# Side-chain changes in a nanobody against a type 1 pili tip component

This site on the type 1 pili tip component posed a mixed chemical problem: acidic side chains, which are costly to bury without a polar partner, lay among nonpolar groups spread over helices, strands and loops.

Target sequence: MRITQLLAEWEAQASDAVTLKEYLLRLPLYDAARVSALVEMFPGRTEQQIITELLTVALDELGEAMPYIQGTKVIGEDECGDPIYEDVGLTPRYGALTQKYLASYSKELKGNS

Starting nanobody (VHH): DVQLVESGGGLVQPGGSLRLSCAASGRAFYAPISGWFRQAPGKAREFVVAISRRGRTHDAVSLEGRFTISRDNAKNTVYLQINSLRPEDTAVYYCASSFYYNGPPSLPAANWNYWGQGTLVTVSS

Structure prediction before any mutation:
Amino acid sequence: MRITQLLAEWEAQASDAVTLKEYLLRLPLYDAARVSALVEMFPGRTEQQIITELLTVALDELGEAMPYIQGTKVIGEDECGDPIYEDVGLTPRYGALTQKYLASYSKELKGNS
Amino acid sequence: DVQLVESGGGLVQPGGSLRLSCAASGRAFYAPISGWFRQAPGKAREFVVAISRRGRTHDAVSLEGRFTISRDNAKNTVYLQINSLRPEDTAVYYCASSFYYNGPPSLPAANWNYWGQGTLVTVSS
């Protein structure tokens, strides 16, 4: 996501649910300095908002950066009839674990309503 | 509980255009990969196009660029613009999404986590 796109989303206020879990963090010095600079540059945003929105963009980027690593097992065919091989990289497990915790946290929110 | 809802299907003339929409809700709202499949009568469901949350697109080689996918992240809605429609494009079009971030563009249908009910596109003959 680009910074201009993020700004548009702030105005639209299509907000995600947040977990009941709280995170206590001490940031590395350079990261903390950059966050503080952004807080001063964008006074309509809290420090927490800036950190959480940047984290979302970084996690999206991280997920897309995980390479497909072709294994040896054929799992299907593409639109041209060529074999599609199993991914033996990180992506399948990362996706499965993300879904697991998303379901768990979603259940906690419904139980606490 | 349907988490992907397609709309915009209908009857069009050859050479026309159509725009399909897919709105995500529930856990499908968070899936990083969205895409479209289609199934013509008597044929297997086939991959059409996919888009990531960051806007990276992948399309089926055989479709000659007539299918354009786009994404509105504020609404978590995905669109399929179909141009220069041909009778062979007649099919039920399914929206799908996946937590499979960076795999091959034409993943087998079994690797997609969420599916819509489909919307029928008919190109008159």
């Amino acid at each position: 996501m680009r910074i201009t796109q993020l700004l548009a989303e702030w105005e639209a206020q299509a907000s995600d649910a947040v977990t009941l879990k709280e995170y206590l963090l001490r940031l590395p010095l350079y990261d903390a300095a950059r966050v503080s600079a952004l807080v001063e540059m964008f006074p309509g945003r809290t420090e927490q908002q800036i950190i959480t929105e940047l984290l979302t963009v970084a996690l999206d980027e991280l997920g897309e950066a995980m390479p497909y690593i072709q294994g040896t097992k054929v799992i299907g065919e593409d639109e041209c009839g060529d074999p599609i091989y199993e991914d033996v990289g990180l992506t399948p497990r990362y996706g499965a674990l993300t879904q697991k915790y998303l379901a768990s946290y979603s259940k906690e929110l419904k139980g606490n309503s | 509980d349907v988490q992907l809802v397609e709309s915009g299907g209908g009857l069009v003339q050859p050479g026309g255009s159509l725009r399909l929409s897919c709105a995500a809700s529930g856990r499908a709202f968070y899936a990083p990969i969205s895409g479209w499949f289609r199934q013509a009568p008597g044929k297997a469901r086939e991959f059409v196009v996919a888009i990531s949350r960051r806007g990276r697109t992948h399309d089926a080689v055989s479709l000659e660029g007539r299918f354009t996918i786009s994404r509105d992240n504020a609404k978590n809605t995905v669109y399929l613009q179909i141009n220069s429609l041909r009778p062979e494009d007649t099919a039920v079009y399914y929206c799908a999404s996946s937590f499979y971030y960076n795999g091959p563009p034409s993943l087998p249908a079994a690797n997609w986590n969420y599916w819509g009910q489909g919307t029928l596109v008919t190109v008159s003959s």

All structures and outcomes described here were computed predictions, and none was tested experimentally. Numbering is sequential along each chain, not by an antibody scheme, and residues belong to the binder unless labelled as the target's.

## 1. N102→Q, P105→L, P108→V

The CDR3 substitutions N102→Q, P105→L and P108→V were predicted to enhance affinity over the starting design. N102 had hydrogen-bonded to the backbone of target E64 and M66. The longer glutamine bonded to the backbone of target M66 and Y68 and also to target T91. L105 packed against target Y68 and I75, where proline had made no steady contact, while V108 still met target I75 and I84. Greater polar reach and added nonpolar contact may both have helped. This design became the running best.

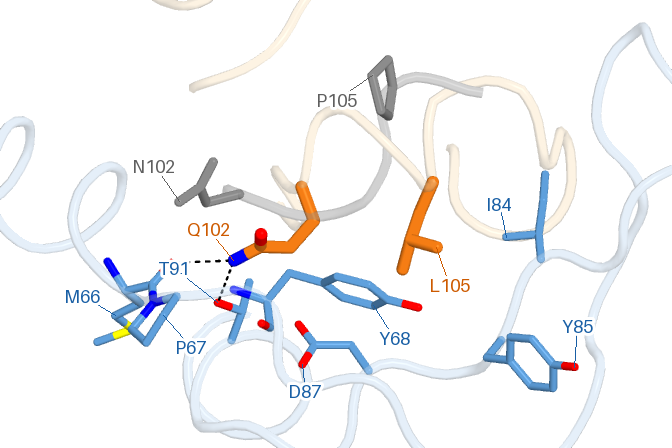
N102→Q and P105→L near target M66, Y68 and T91, with old side chains gray, new ones orange and target residues blue. Dashes in these pictures mark polar contacts in a single prediction; the discussion ignores those that don't recur across predictions.

## 2. S52→I, F99→Y, Q102→T

The predicted interface for S52→I, F99→Y and Q102→T was far worse than that of the running best. In CDR2, I52 touched target E64 but lacked serine's hydrogen-bonding hydroxyl. In CDR3, Y99 lost target L102, and the short T102 kept only its packing against target Y68. The salt bridge from R53 to target D60 also disappeared, so lost polar pairing plausibly contributed.

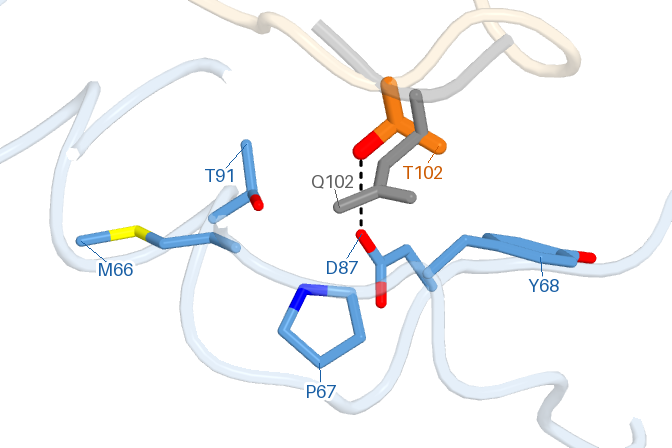
Q102→T near target M66, Y68 and T91.

## 3. Y100→D, L105→P

The modelled consequence of Y100→D and L105→P was greatly weakened binding. In CDR3, Y100 had hydrogen-bonded to target D87 and lain against target T91 and P92, while L105 had covered target Y68 and I75. The variant could not be placed reliably, so repulsion from target D87 and loss of the leucine's packing remained only possible explanations.

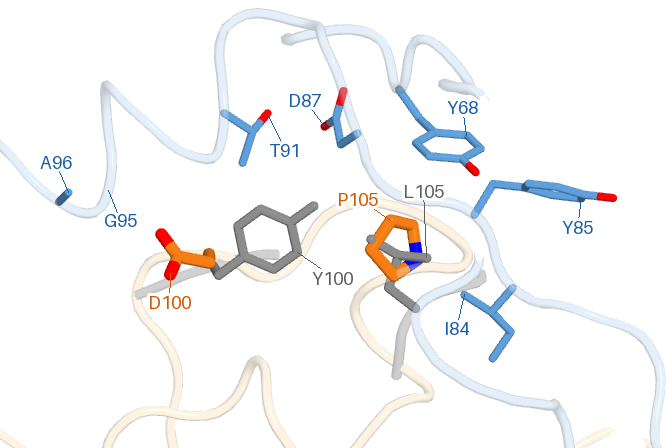
Y100→D and L105→P with target Y68, D87 and T91.

## 4. Y30→I, P104→R, L105→V

With Y30→I, P104→R and L105→V, binding was expected to be much poorer. Y30 in CDR1 had rested against target L102, P104 had grazed target Y68 and I84, and L105 had met target Y68 and I75. The smaller, β-branched residues at 30 and 105 may have fitted poorly, but no dependable pose emerged to show this.

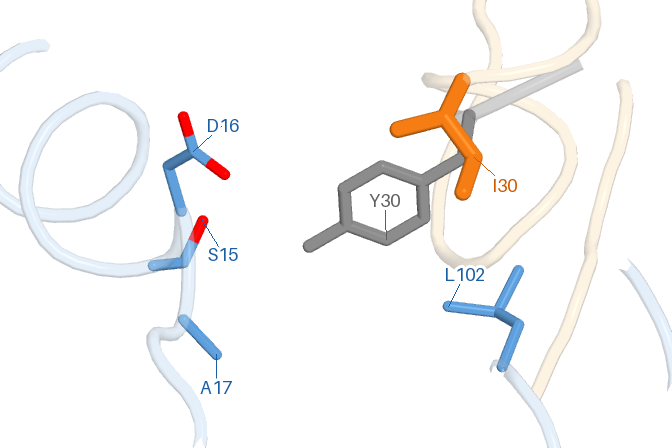
Y30→I, laid onto the earlier design's pose, near target D16 and L102.

## 5. F29→N, R54→L

The F29→N and R54→L substitutions enhanced predicted affinity. F29 in CDR1 had only brushed target D16, and N29 had no steady partner. In CDR2, L54 gave up arginine's salt bridge to target E64 but still packed along target D60, E61 and E64, while R53 gained packing against target D60. Exposed salt bridges often yield little net energy, and leucine may have suited the methylene groups of these acids, although its effect was not isolated. Both changes were carried forward.

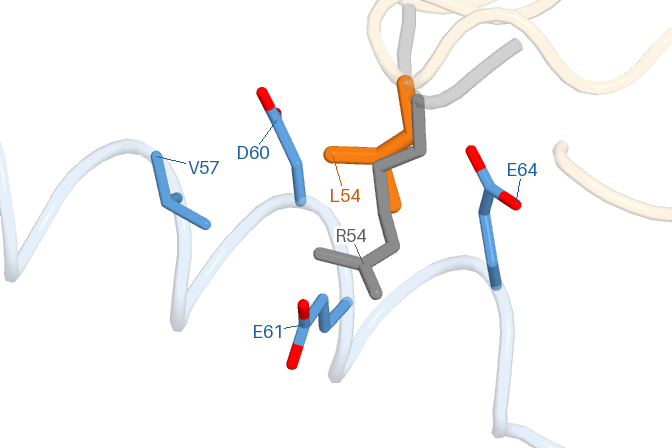
R54→L beside target D60, E61 and E64.

## 6. Q102→N, L105→G, V108→P

For Q102→N, L105→G and V108→P, the computed interface was worse than that of the running best. N102 hydrogen-bonded to target D87 and T91 but lacked glutamine's bond to the backbone of target M66. Glycine, having no side chain, scarcely met target Y68. P108 kept valine's partners, although L107 lost target D78. Shortening the residues at 102 and 105 may have loosened the loop's fit.

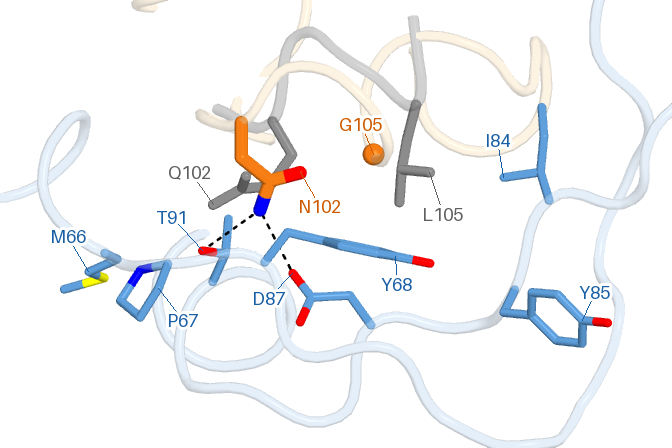
Q102→N and L105→G near target M66, Y68, D87 and T91.

## 7. L54→R, Q102→H

The predicted consequence of L54→R and Q102→H was weakened binding. R54 restored the salt bridge to target E64. H102 hydrogen-bonded to target D87 and T91 and added packing against target P67, but lost the backbone bond to target M66. That bond, or leucine at 54, may have been worth more than the new contacts.

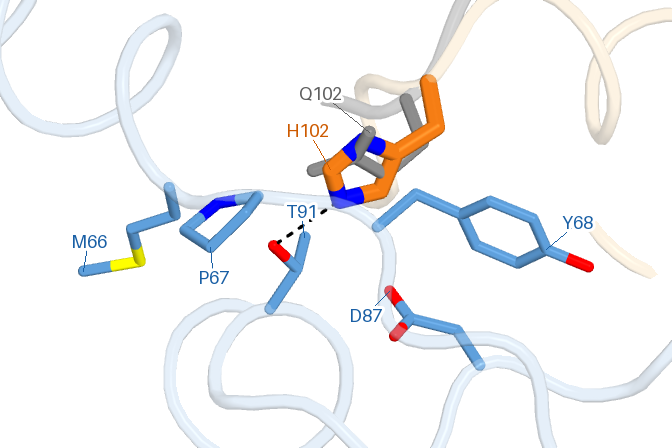
Q102→H among target M66, P67, D87 and T91.

## 8. R53→D, L54→I, Y100→K

With R53→D, L54→I and Y100→K, binding was predicted to be far poorer. R53 had formed a salt bridge with target D60, L54 had lain on the same acidic helix, and Y100 had bonded to target D87. Aspartate at 53 could have turned attraction into repulsion, but the complex was too uncertain for new contacts to be assigned.

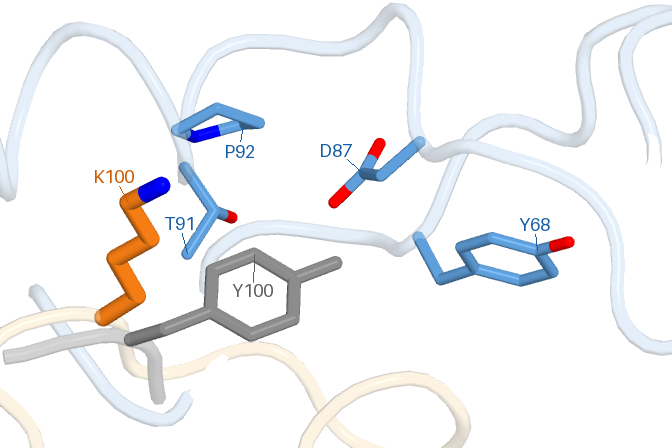
Y100→K, laid onto the earlier design's pose, near target D87, T91 and P92.

## 9. Y101→I, V108→L

The CDR3 substitutions Y101→I and V108→L were roughly neutral for predicted affinity. Y101 had contacted target G63, E64, T91 and Y94, whereas isoleucine only skimmed target T91. L108 added target G76 to valine's partners, and R56, Q102 and P104 also gained contacts. These gains may have offset the loss of the ring. The running best was unchanged.

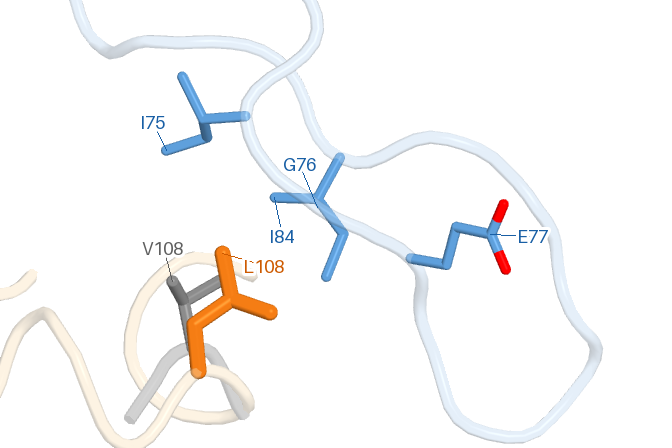
V108→L beside target I75, G76 and I84.

## 10. Y30→F, Y100→R, N113→G

The modelled interface for Y30→F, Y100→R and N113→G was worse than that of the running best. F30 still met target L102. Despite its charge, R100 did not pair with target D87 and hardly reached target T91 and P92. G113 in CDR3 lost a marginal contact with target Q99, and Q102 stopped packing against target T91. A new salt bridge from R56 to target E61 and a hydrogen bond from Y114 to target Q99 apparently did not compensate.

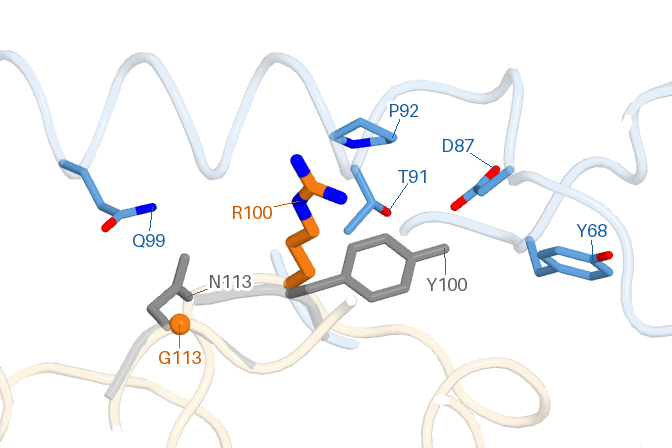
Y100→R and N113→G with target D87, T91, P92 and Q99.

## 11. R27→V, S52→N, L54→Y

The computed consequence of R27→V, S52→N and L54→Y was weakened binding. In CDR1, the long R27 had spanned target L102 and A103, whereas valine reached only the former. N52 kept the hydrogen bond to target E64, and Y54 retained leucine's partners while bonding to the backbone of target E61. Beyond the shorter reach at 27, the contacts offered little explanation.

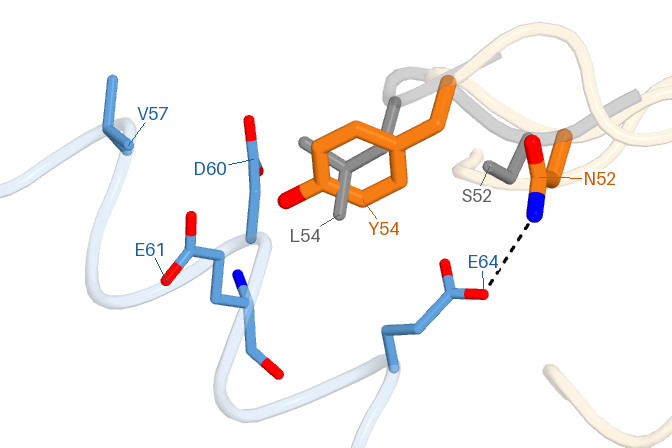
L54→Y and S52→N beside target D60, E61 and E64.

## 12. R27→K, F99→L, N113→G

With R27→K, F99→L and N113→G, binding was expected to be poorer. F99 had spread across target G95, T98, Q99 and L102, of which leucine kept only target Q99. K27 merely grazed target L102 and A103, and G113 had no steady partner. All three changes thinned contact with one target helix, suggesting that covering it mattered.

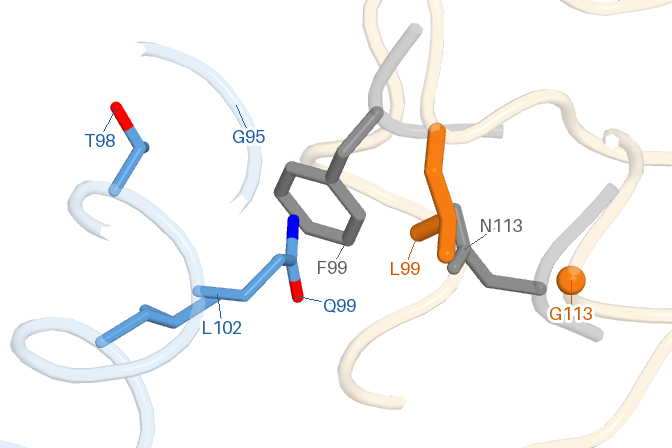
F99→L and N113→G near target G95, T98, Q99 and L102.

## 13. Y30→L, L105→N, L107→V

The Y30→L, L105→N and L107→V substitutions reduced predicted affinity. L30 still met target L102, but the polar N105 replaced leucine's packing against target Y68 with scattered, glancing contacts. In the same loop, V107 exchanged target D78 for target I84. F99 also lost target G95 and T98, and Q102 its packing against target T91, so CDR3 may have sat less closely overall.

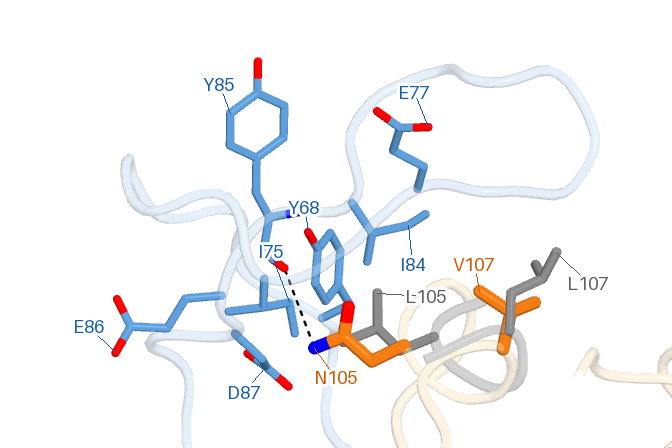
L105→N and L107→V near target Y68, I75 and I84.

## 14. N29→A, P104→R, L107→R

The predicted interface for N29→A, P104→R and L107→R was better than that of the running best. Position 29 still had no steady contact, while R104 gained packing against target Y68. L107 had met only target D78. R107 packed against target D78, E79 and I84, bonded to the backbone of target E77 and formed a salt bridge with target E79. A long cationic side chain plausibly suited this acidic stretch, although its share of the gain was not isolated. All three changes were carried forward.

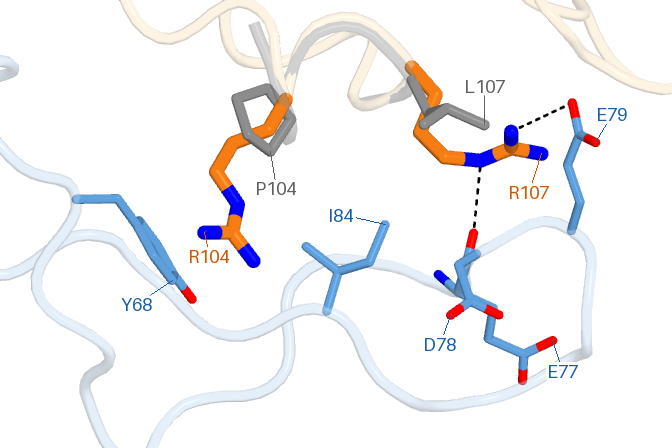
L107→R and P104→R with target Y68, E77, D78, E79 and I84.

## 15. S52→T, Y100→N

The modelled consequence of S52→T and Y100→N was preserved binding. Threonine kept the hydrogen bond to target E64 and added packing there. N100 lost the bond to target D87 and only brushed target T91 and P92. Either T52 compensated, or the tyrosine mattered less than its contacts implied. Neither change was retained.

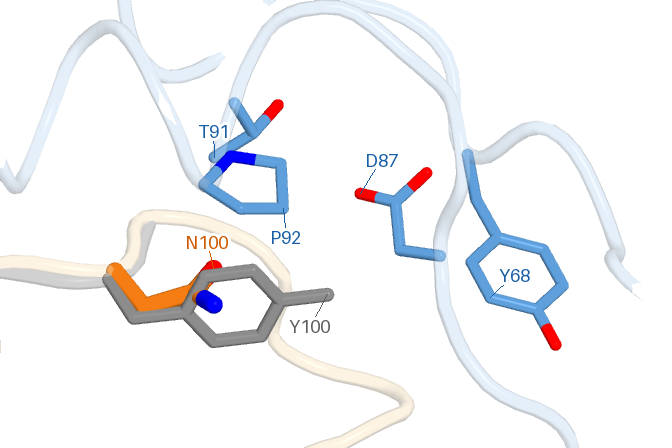
Y100→N near target D87, T91 and P92.

## 16. S106→A, N113→D

With S106→A and N113→D in CDR3, binding was expected to be comparable. Neither serine nor alanine at 106 steadily contacted the target. D113 turned a faint contact with target Q99 into a hydrogen bond, which may only have replaced bonds to water. The running best stood.

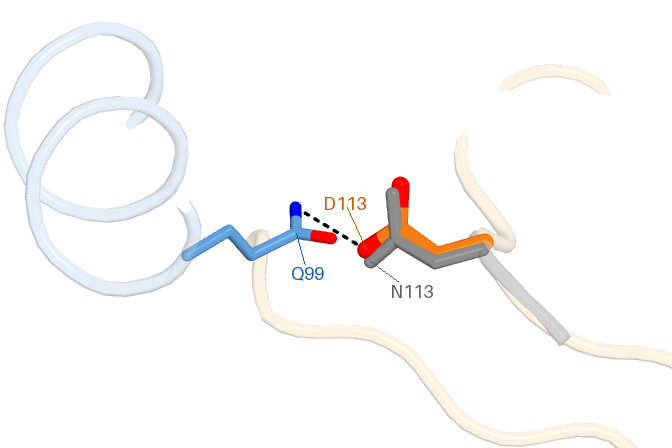
N113→D beside target Q99.

## 17. Y100→F, L105→F, V108→W

The Y100→F, L105→F and V108→W substitutions sharply reduced predicted affinity. Without the hydroxyl, F100 lost the bond to target D87 and kept only target P92. F105 lost target Y68, and W108 kept target I84 but not I75. F99 and R107 also shed packing. The larger rings at 105 and 108 may have fitted poorly where aliphatic side chains had been accommodated.

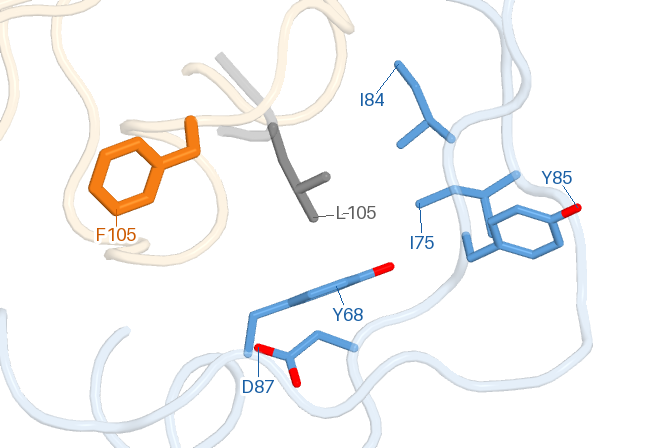
L105→F near target Y68, I75 and I84.

## 18. L54→D, R107→F

The computed interface for L54→D and R107→F was far worse than that of the running best. L54 had lain against target D60, E61 and E64, and R107 had paired with target E79. No trustworthy pose was obtained, but aspartate would probably have been repelled by the acidic helix, and phenylalanine could supply neither of arginine's polar bonds.

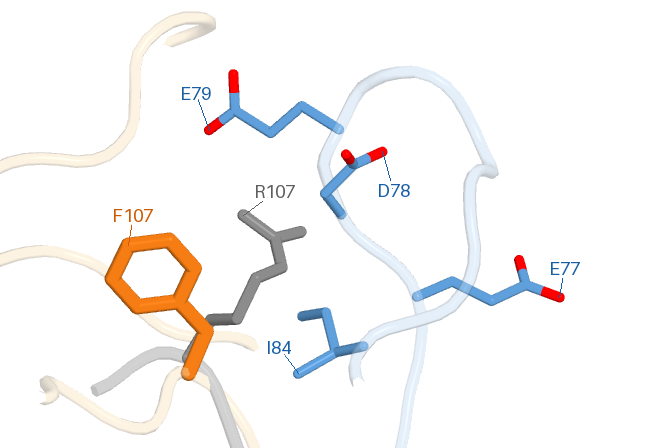
R107→F, laid onto the earlier design's pose, near target E77, D78 and E79.

## 19. A31→G, S52→T, N113→D

The predicted consequence of A31→G, S52→T and N113→D was preserved binding. Position 31 in CDR1 had no steady partner before or after. T52 again bonded to and packed against target E64, and D113 again bonded to target Q99. These additions brought no evident gain, and the changes were not kept.

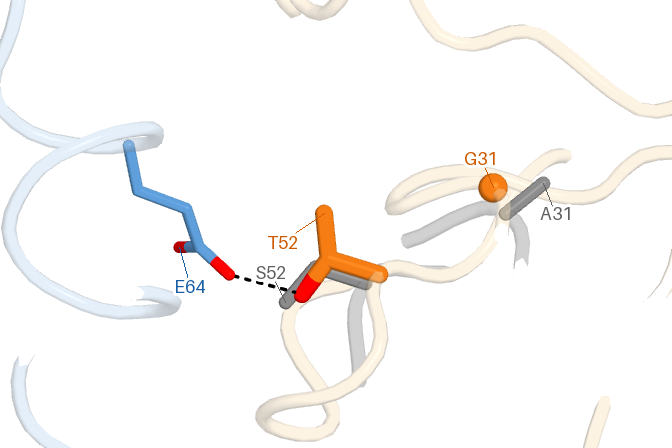
S52→T and A31→G with target E64.

## What the target wants from a binder

Design 14 was the best overall, carrying F29→A, R54→L, N102→Q, P104→R, P105→L, L107→R and P108→V relative to the start. It was predicted to bind far better than the starting nanobody, with moderate confidence in the modelled interface.

Final sequence: DVQLVESGGGLVQPGGSLRLSCAASGRAAYAPISGWFRQAPGKAREFVVAISRLGRTHDAVSLEGRFTISRDNAKNTVYLQINSLRPEDTAVYYCASSFYYQGRLSRVAANWNYWGQGTLVTVSS

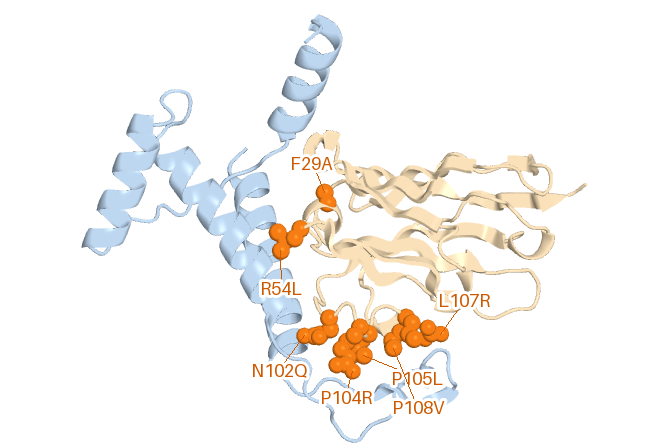
The final complex, with the target pale blue, the binder pale orange and side chains that differ from the start as orange spheres.

CDR3 carried most of the interface. The predictions favored glutamine at 102, reaching both target T91 and the backbone of target M66, and arginine at 107 against target E77 to E79. They also favored modest aliphatic side chains at 105, against target Y68, and at 108, against target I75 and I84. R104 added contact with target Y68, although it also occurred in a much poorer design.

F99, Y30 and R27 offered broad or long side chains to the helix bearing target L102. On the acidic helix, the predictions favored a small hydroxyl residue at 52, arginine at 53 and leucine at 54, so not every position facing an acid needed a positive charge. Framework V61 and S62 added backbone hydrogen bonds to target E79. Y100 and Y101 made extensive contacts, yet each was replaced in a design of comparable predicted affinity.

The predictions disfavored designs with aspartate at 53 or 54, either charge at 100, replacements for Q102 or L105, or a bulky ring at 108. Because every design combined changes, these preferences remained inferences about individual positions.